Designing a minibinder against a RelE/ParE family toxin

The target is a type II toxin-antitoxin system RelE/ParE family toxin from Gammaproteobacteria.

Target sequence: MQSNPVRVSFFRLDSGREPVREWLKSLRKEQRKAIGEDIKTLQFGWPVGMPLVRKLADDLCELRSDIPNGIARTFVTILDDQIVLLHGFVKKTMKIPPKELAVAKRRLARLRS

Starting binder sequence: MRELTTDEVIEQLRIYYILFGPDSPEAQELKRAAENHPLPDSPELRRLAEEIMEFLRRNTDNLEEFDRKGSRYMEALRRQ

The predicted pose of the binder on its target:
Amino acid sequence: MQSNPVRVSFFRLDSGREPVREWLKSLRKEQRKAIGEDIKTLQFGWPVGMPLVRKLADDLCELRSDIPNGIARTFVTILDDQIVLLHGFVKKTMKIPPKELAVAKRRLARLRS
Amino acid sequence: MRELTTDEVIEQLRIYYILFGPDSPEAQELKRAAENHPLPDSPELRRLAEEIMEFLRRNTDNLEEFDRKGSRYMEALRRQ
Repeated sequence: MQSNPVRVSFFRLDSGREPVREWLKSLRKEQRKAIGEDIKTLQFGWPVGMPLVRKLADDLCELRSDIPNGIARTFVTILDDQIVLLHGFVKKTMKIPPKELAVAKRRLARLRS
Repeated sequence: MRELTTDEVIEQLRIYYILFGPDSPEAQELKRAAENHPLPDSPELRRLAEEIMEFLRRNTDNLEEFDRKGSRYMEALRRQ
């Protein structure tokens, strides 16, 4: 039984850029804090399921955050003993746009290669 | 339960500074953990870690400068 909090890391593009890091920095402070609280819950409580985490496919999960003035989704994967933050966005509609999921799937495939 | 390495503490601190800010209890706890970890053996990593620790001692809330220092550390770590 694992007793350590799970570490978190940013997915890094070949260029060295970290898109989730950039996305979080673009949000307001209170929005970042709300997402952070949910990431902490995941770190200390893994495995975690609905309503906080939705499993979408093998090794692909969706962190579901209510944030001030919006709803955020953060796609993550668990590799070894860490959570990799793959992609994040603020929902503008009730449905996840297919392009957001596609980005997350491409990044996951990159980690697996 | 294993303790995090210095590299892992620095990585978590980078993330928590962005999520919670430097003055948050979350970031302060990790900051103290980082200050208590032994410095890396590699001369390059040791120098970068010392820069980060000096920055943290100044209690600055300049997120962009911390991000830059932390990113430089992570890049150097990958090259080891």

All structures and effects on binding described here are computed predictions, not laboratory measurements.

The first variant combines Y16S, I18D, F20W and M74W and is strongly disfavored by the calculation. In the starting binder's first helix, Tyr16 hydrogen-bonds to target Gln43, Ile18 rests against target Phe10, Arg21, Leu24 and Lys25, and Phe20 covers target Lys33, Gly36, Glu37 and Lys40. Binder Met74 is peripheral. Placing aspartate on a partly nonpolar patch is a plausible cost, but the variant has no reliable pose to inspect.

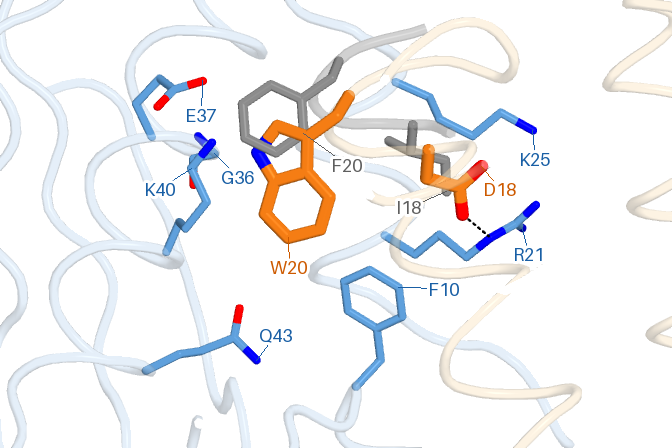
I18D and F20W (old side chains gray, new ones orange) near target Phe10, Arg21, Lys25, Gly36, Glu37 and Lys40 (blue). In every panel, a dashed line is a polar contact in that particular model; only those that persist from model to model count as bonds in the text.

Q12S, F20Y, E26R and D67A together are predicted to be highly deleterious. Binder Gln12 originally hydrogen-bonds to target Gln43 and the Val8 backbone, while Glu26 pairs with target Lys40, and Asp67 with target Arg21 and Lys25. The new complex is uncertain, though reversing one acidic charge and removing another probably suits these basic partners poorly.

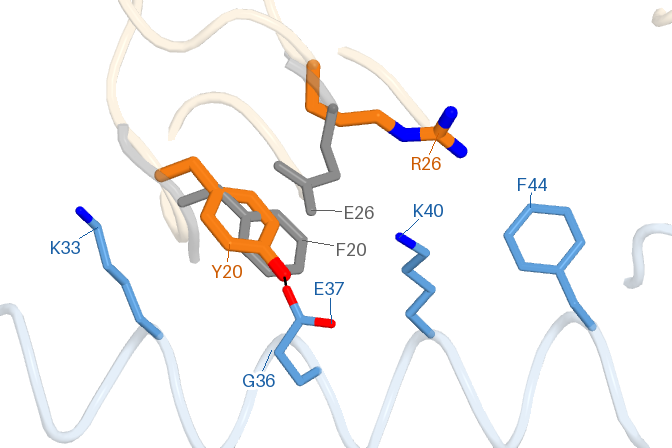
F20Y and E26R beside target Lys33, Gly36, Glu37, Lys40 and Phe44.

A variant carrying R2V, E11L, F20Y and D67S is expected to reduce affinity sharply. Beforehand, the backbone of binder Arg2 hydrogen-bonds to target Asn4, and Glu11 lies against target Ser9. Afterward, the binder cannot be placed with confidence. Like the previous variant, this one introduces Tyr20 and removes the charge of Asp67, making both suspects without isolating either.

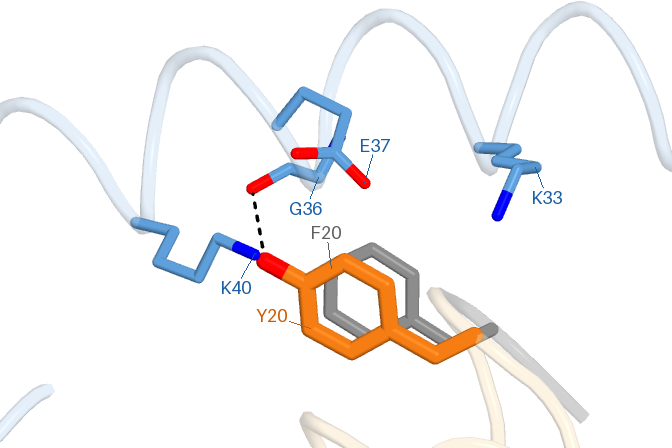
F20Y facing target Lys33, Gly36, Glu37 and Lys40.

The pair I15F and Y16L is computed to be very unfavorable. Binder Ile15 lies along the target strand at Val8, Ser9 and Phe10, whereas phenylalanine keeps only Val8 and reaches target Ile39, which binder Leu19 no longer touches. Leu16 loses tyrosine's hold on target Gln43 and finds no lasting replacement. The ring at position 15 may be too bulky for the helix to sit properly.

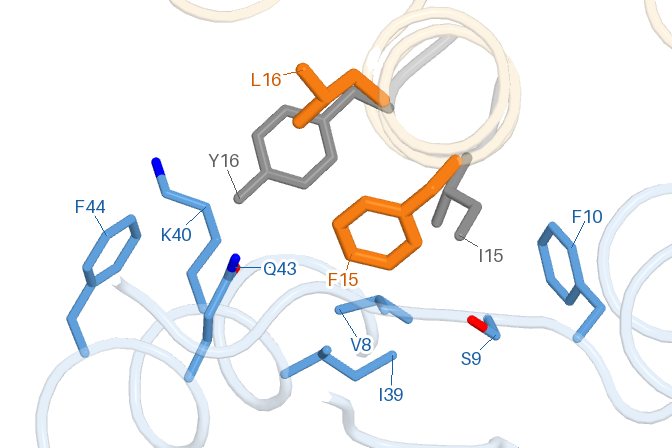
I15F and Y16L with target Val8, Ser9, Phe10, Ile39 and Gln43.

The calculation strongly disfavors R14K, I15S, E26D and R78Q as a set and yields no dependable pose. In the starting binder, Arg14 forms a salt bridge with target Glu18, and Arg78 leans on target Arg12. The substitutions at 14 and 26 preserve charge but shorten reach, while serine at 15 removes much of the nonpolar surface that meets target Val8 and Phe10. Any of these could contribute.

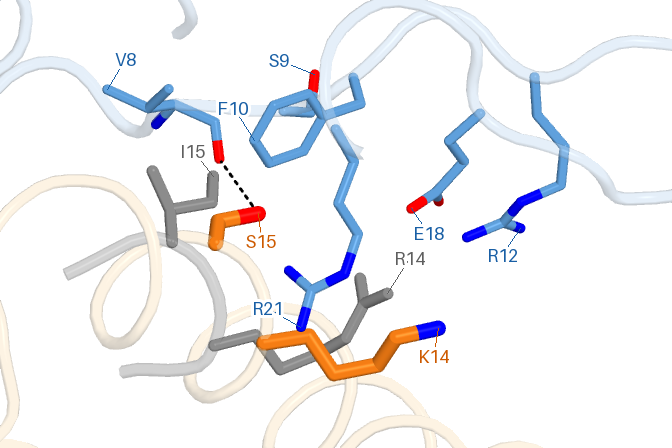
R14K and I15S near target Val8, Ser9, Phe10, Arg12, Glu18 and Arg21.

Combining L4F, E8G, R14K and F20L is predicted to be markedly deleterious. Gly8 gives up glutamate's packing and salt bridge with target Arg7, and its flexibility may also weaken the first helix. Lys14 keeps the bridge to target Glu18, Leu20 touches only target Gly36 and Glu37, and binder position 4 stays marginal. The starting design is still the running best.

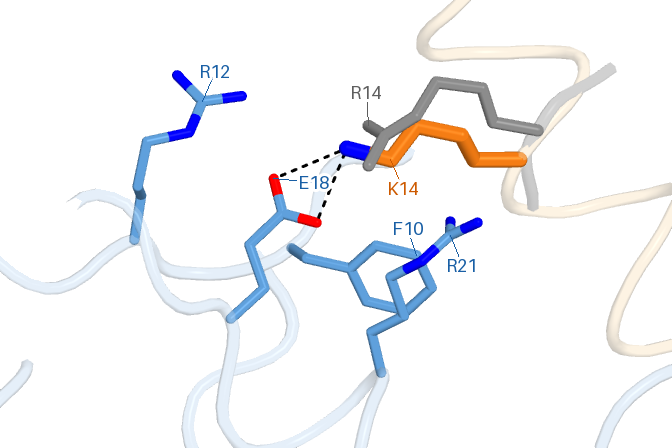
R14K among target Phe10, Arg12, Glu18 and Arg21.

F20L with S71T is favored by the calculation, and both enter the running best. Leu20 retains phenylalanine's contacts with target Lys33, Gly36 and Glu37, though here it misses Lys40. Thr71, in the fourth helix, only grazes target Arg21, as serine does. Leucine may fit well over the helix surface left open by target Gly36. Its presence in the preceding variant suggests that the penalty there involves the accompanying substitutions.

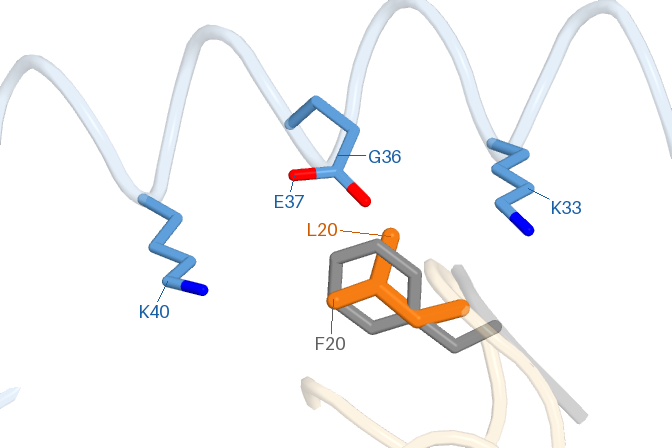
F20L against target Lys33, Gly36, Glu37 and Lys40.

Together, E8W, I15M, L20N and E26W are expected to reduce affinity greatly. The tryptophans still touch target Arg7 and Lys40 but cannot form the glutamates' salt bridges. Met15 keeps the strand contacts and extends to target Leu85, and Asn20 trades leucine's packing for hydrogen bonds to target Glu37 and the Lys33 backbone. The added contacts apparently do not repay the lost charge pairing and nonpolar fit.

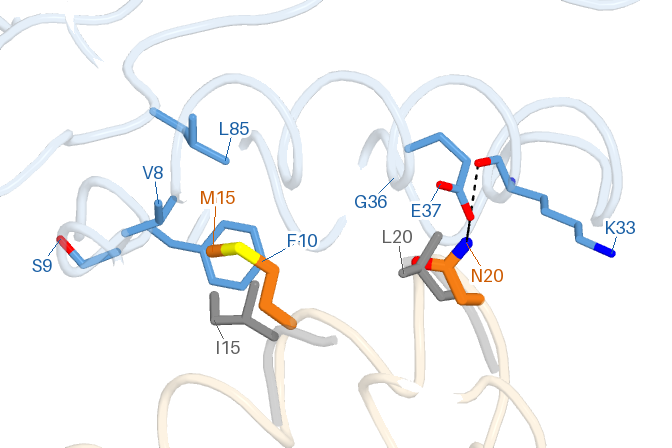
I15M and L20N with target Val8, Phe10, Lys33, Glu37 and Leu85.

The set R14F, I18L, T60P and T71D is computed to be highly unfavorable. Phe14 loses arginine's salt bridge to target Glu18, and Leu18 shifts from target Phe10 and Arg21 toward Lys25 and Arg32. Asp71 gains a bridge to target Arg21, while binder Pro60 lies in a loop off the interface. The shift at 18 suggests that isoleucine's shape matters as well as its hydrophobicity.

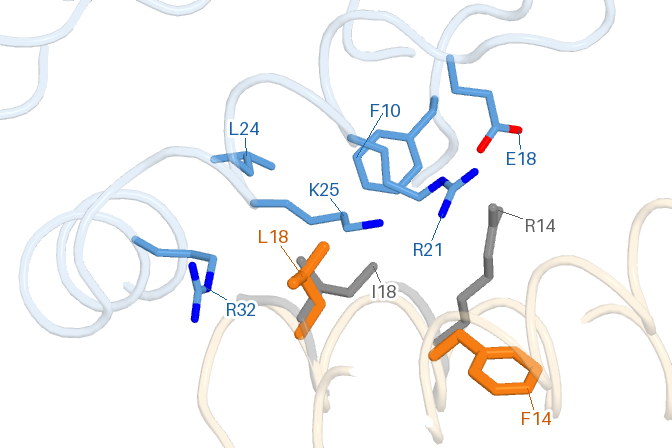
I18L and R14F near target Phe10, Glu18, Arg21, Lys25 and Arg32.

R14W paired with I18D is strongly disfavored by the calculation. Trp14 leans on target Arg21 but cannot replace the salt bridge to target Glu18. Asp18 abandons isoleucine's packing on target Phe10 and Arg21, and binder positions 18 and 19 lose their backbone hydrogen bonds to target Arg32 and Lys33. A short, charged side chain at 18 probably anchors this end of the helix poorly.

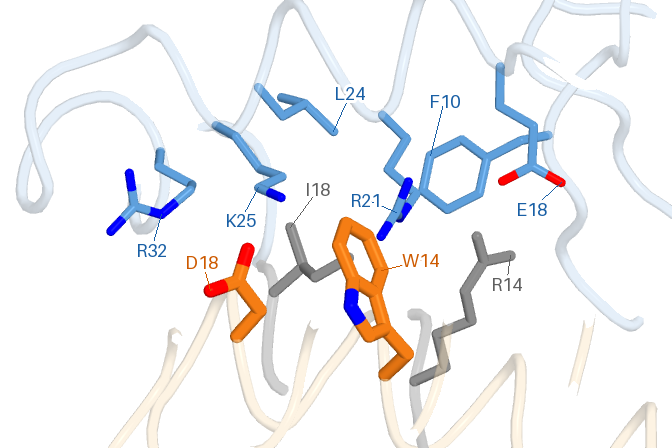
I18D and R14W near target Phe10, Glu18, Arg21, Lys25 and Arg32.

I15V with E29A is predicted to be beneficial, and both are carried forward. Val15 keeps target Val8 and Phe10 while releasing Ser9, and binder Glu8 loses its salt bridge to target Arg7. Position 29, in the binder's second helix, has no stable target contact before or after. The contacts do not explain the gain, which might reflect valine's compact fit or alanine's preference for helices.

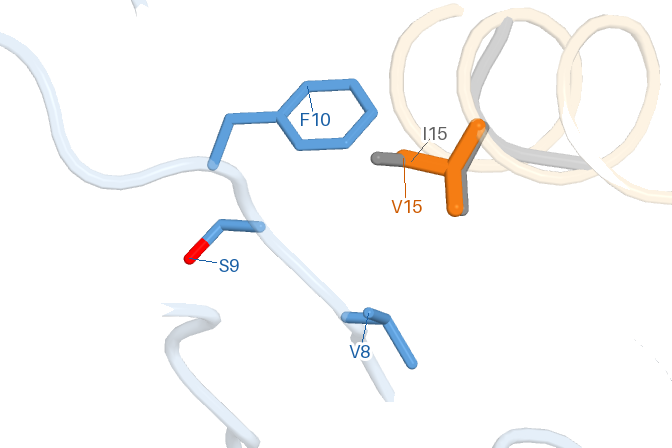
I15V alongside target Val8, Ser9 and Phe10.

Adding Y16F, A34L, T60I and G70A is expected to enhance affinity, and all four join the running best. Binder Tyr16 touches target Lys40 and hydrogen-bonds to Gln43, whereas Phe16, lacking the hydroxyl, meets the nonpolar target Val8. Elsewhere, binder Ile18 regains target Lys25, and Thr71 forms a hydrogen bond to target Arg21. The other three substitutions make no lasting target contact but could help through the binder's fold, so Phe16 cannot take sole credit.

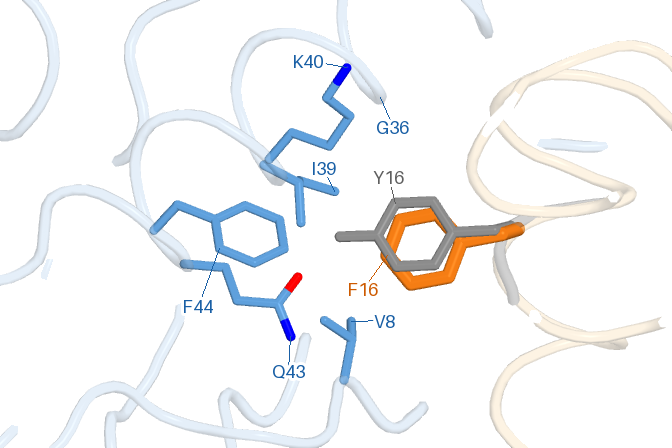
Y16F among target Val8, Gly36, Ile39, Lys40, Gln43 and Phe44.

R2L plus D67E is computed to be very unfavorable. Leu2, in the binder's opening loop, touches target Val6 but sacrifices arginine's salt bridge to target Asp81. Binder Asp67 bridges both target Arg21 and Lys25, whereas Glu67 holds only Arg21, and the hydrogen bond from binder Thr71 disappears. The extra methylene may carry the carboxylate past the spot where it can serve both partners.

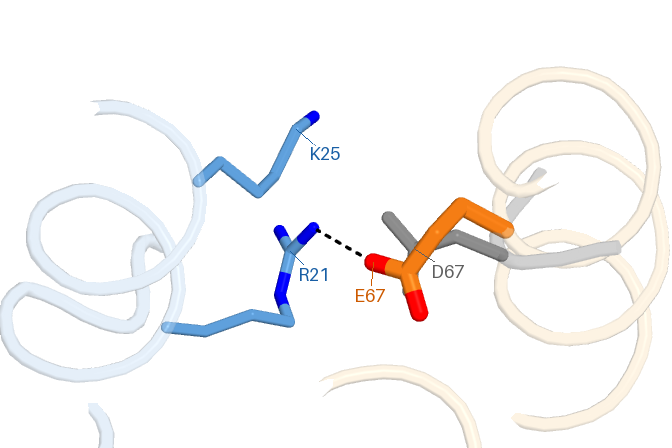
D67E beside target Arg21 and Lys25.

The combination of L20D, D61W, T71Q and R78E is predicted to be severely deleterious. Asp20 pairs with target Lys40 but loses leucine's packing and sits near the like-charged target Glu37. Trp61 drops a salt bridge to target Lys29, and Gln71 loses the hydrogen bond to target Arg21. Glu78 turns a like-charge encounter with target Arg12 into a salt bridge, seemingly too little to compensate.

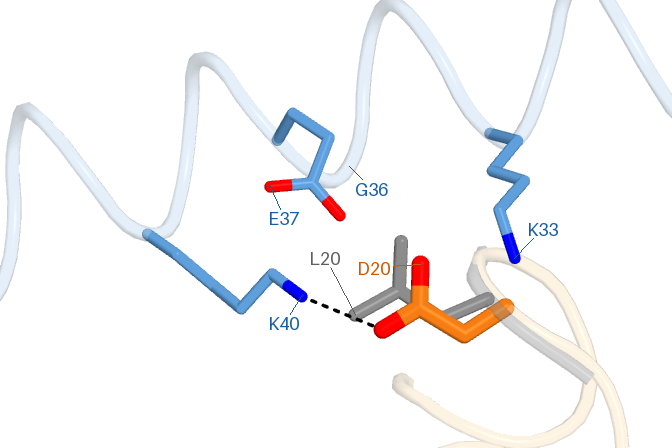
L20D facing target Lys33, Gly36, Glu37 and Lys40.

With Q12W and D67Y, a large reduction in affinity is expected. In the running best, Gln12 fits against target Arg7 and Val8 and hydrogen-bonds to the Val8 backbone. Tryptophan may be too large there, and tyrosine at 67 lacks the charge to pair with target Arg21 and Lys25. Both explanations are tentative because the variant's placement is unreliable.

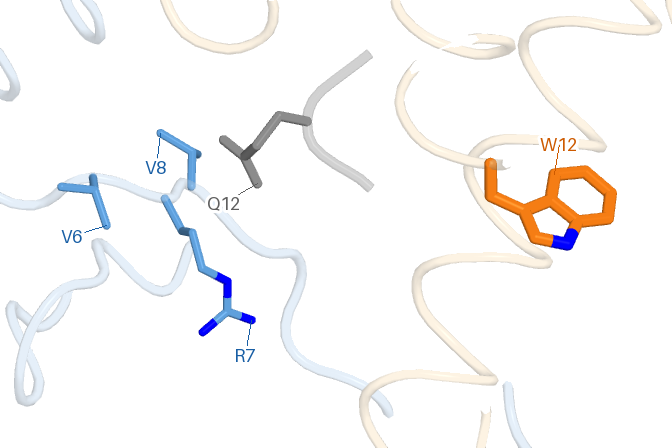
Q12W laid onto the earlier design's pose, with target Val6, Arg7 and Val8.

H37F, M53K, D67E and A76I are jointly disfavored by the calculation. Of these binder positions, only 67 touches the target, and this time glutamate keeps target Lys25 and loses Arg21. Binder Asp61 and Glu64 also lose their bridges to target Lys29 and Lys25. Glutamate again engages just one of aspartate's partners, supporting a preference for the shorter acid, although neither variant tests it alone.

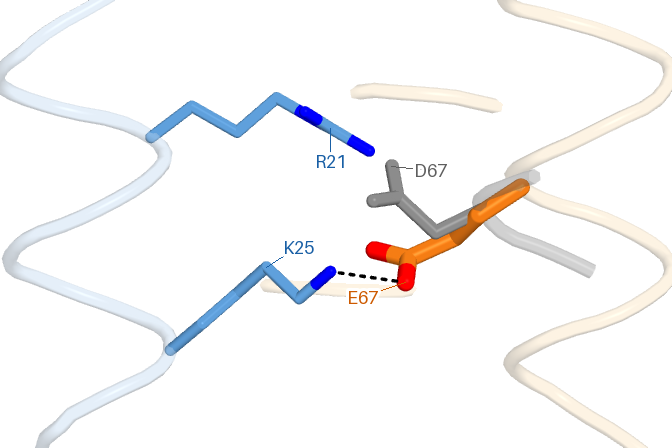
D67E with target Arg21 and Lys25.

E8Y with L20Y is computed to be strongly unfavorable. Tyr8 rests on target Arg7, as glutamate does. Tyr20 leaves target Lys33 and Glu37 and hydrogen-bonds to Gln43 and the Lys40 backbone, while the binder's opening loop loses its contacts with target Val6 and Asp81. The larger rings may alter how the binder sits, at a cost exceeding the new bonds.

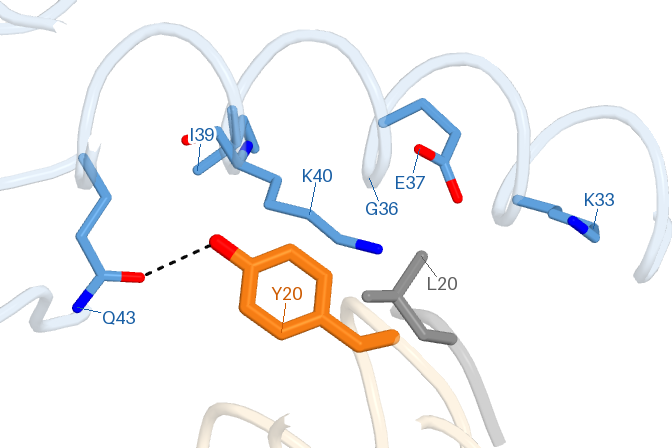
L20Y near target Lys33, Gly36, Glu37, Ile39, Lys40 and Gln43.

The overall best design carries I15V, Y16F, F20L, E29A, A34L, T60I, G70A and S71T. The calculation strongly favors it over the start and predicts its interface with confidence.

Final binder sequence: MRELTTDEVIEQLRVFYILLGPDSPEAQALKRALENHPLPDSPELRRLAEEIMEFLRRNIDNLEEFDRKATRYMEALRRQ

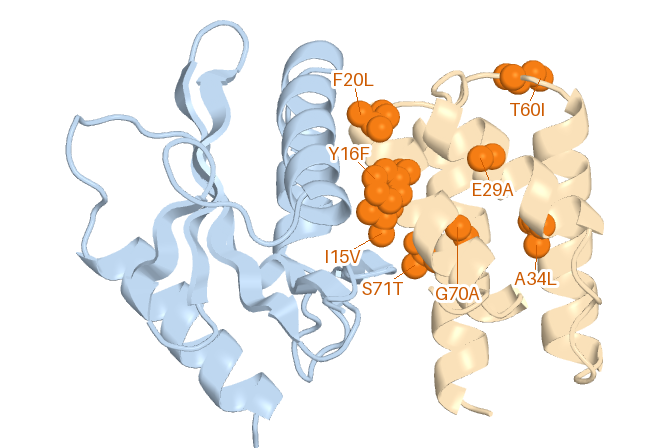
The final complex, with the target pale blue, the binder pale orange and side chains that differ from the start as orange spheres.

Against this target, the predictions favor a binder helix with a closely fitted nonpolar face. Val15 and Phe16 meet the target strand around Val8, Ile18 covers target Phe10 and Leu24, and Leu19 and Leu20 lie on the target helix around Gly36. Binder Gln12 adds a hydrogen bond to the strand's backbone.

Around that core, the predictions favor complementary polar groups: a short acid at binder position 67 for target Arg21 and Lys25, threonine at 71 for target Arg21, acids at 26, 61 and 64 for target Lys40, Lys29 and Lys25, and arginines at 2 and 14 for target Asp81 and Glu18. They disfavor variants with larger or polar residues at 15, aspartate or leucine at 18, aspartate, asparagine, tyrosine or tryptophan at 20, or aromatics in place of Glu8, Gln12, Arg14 or the bridging acids. Since every variant changes several residues, these preferences are inferred from combinations.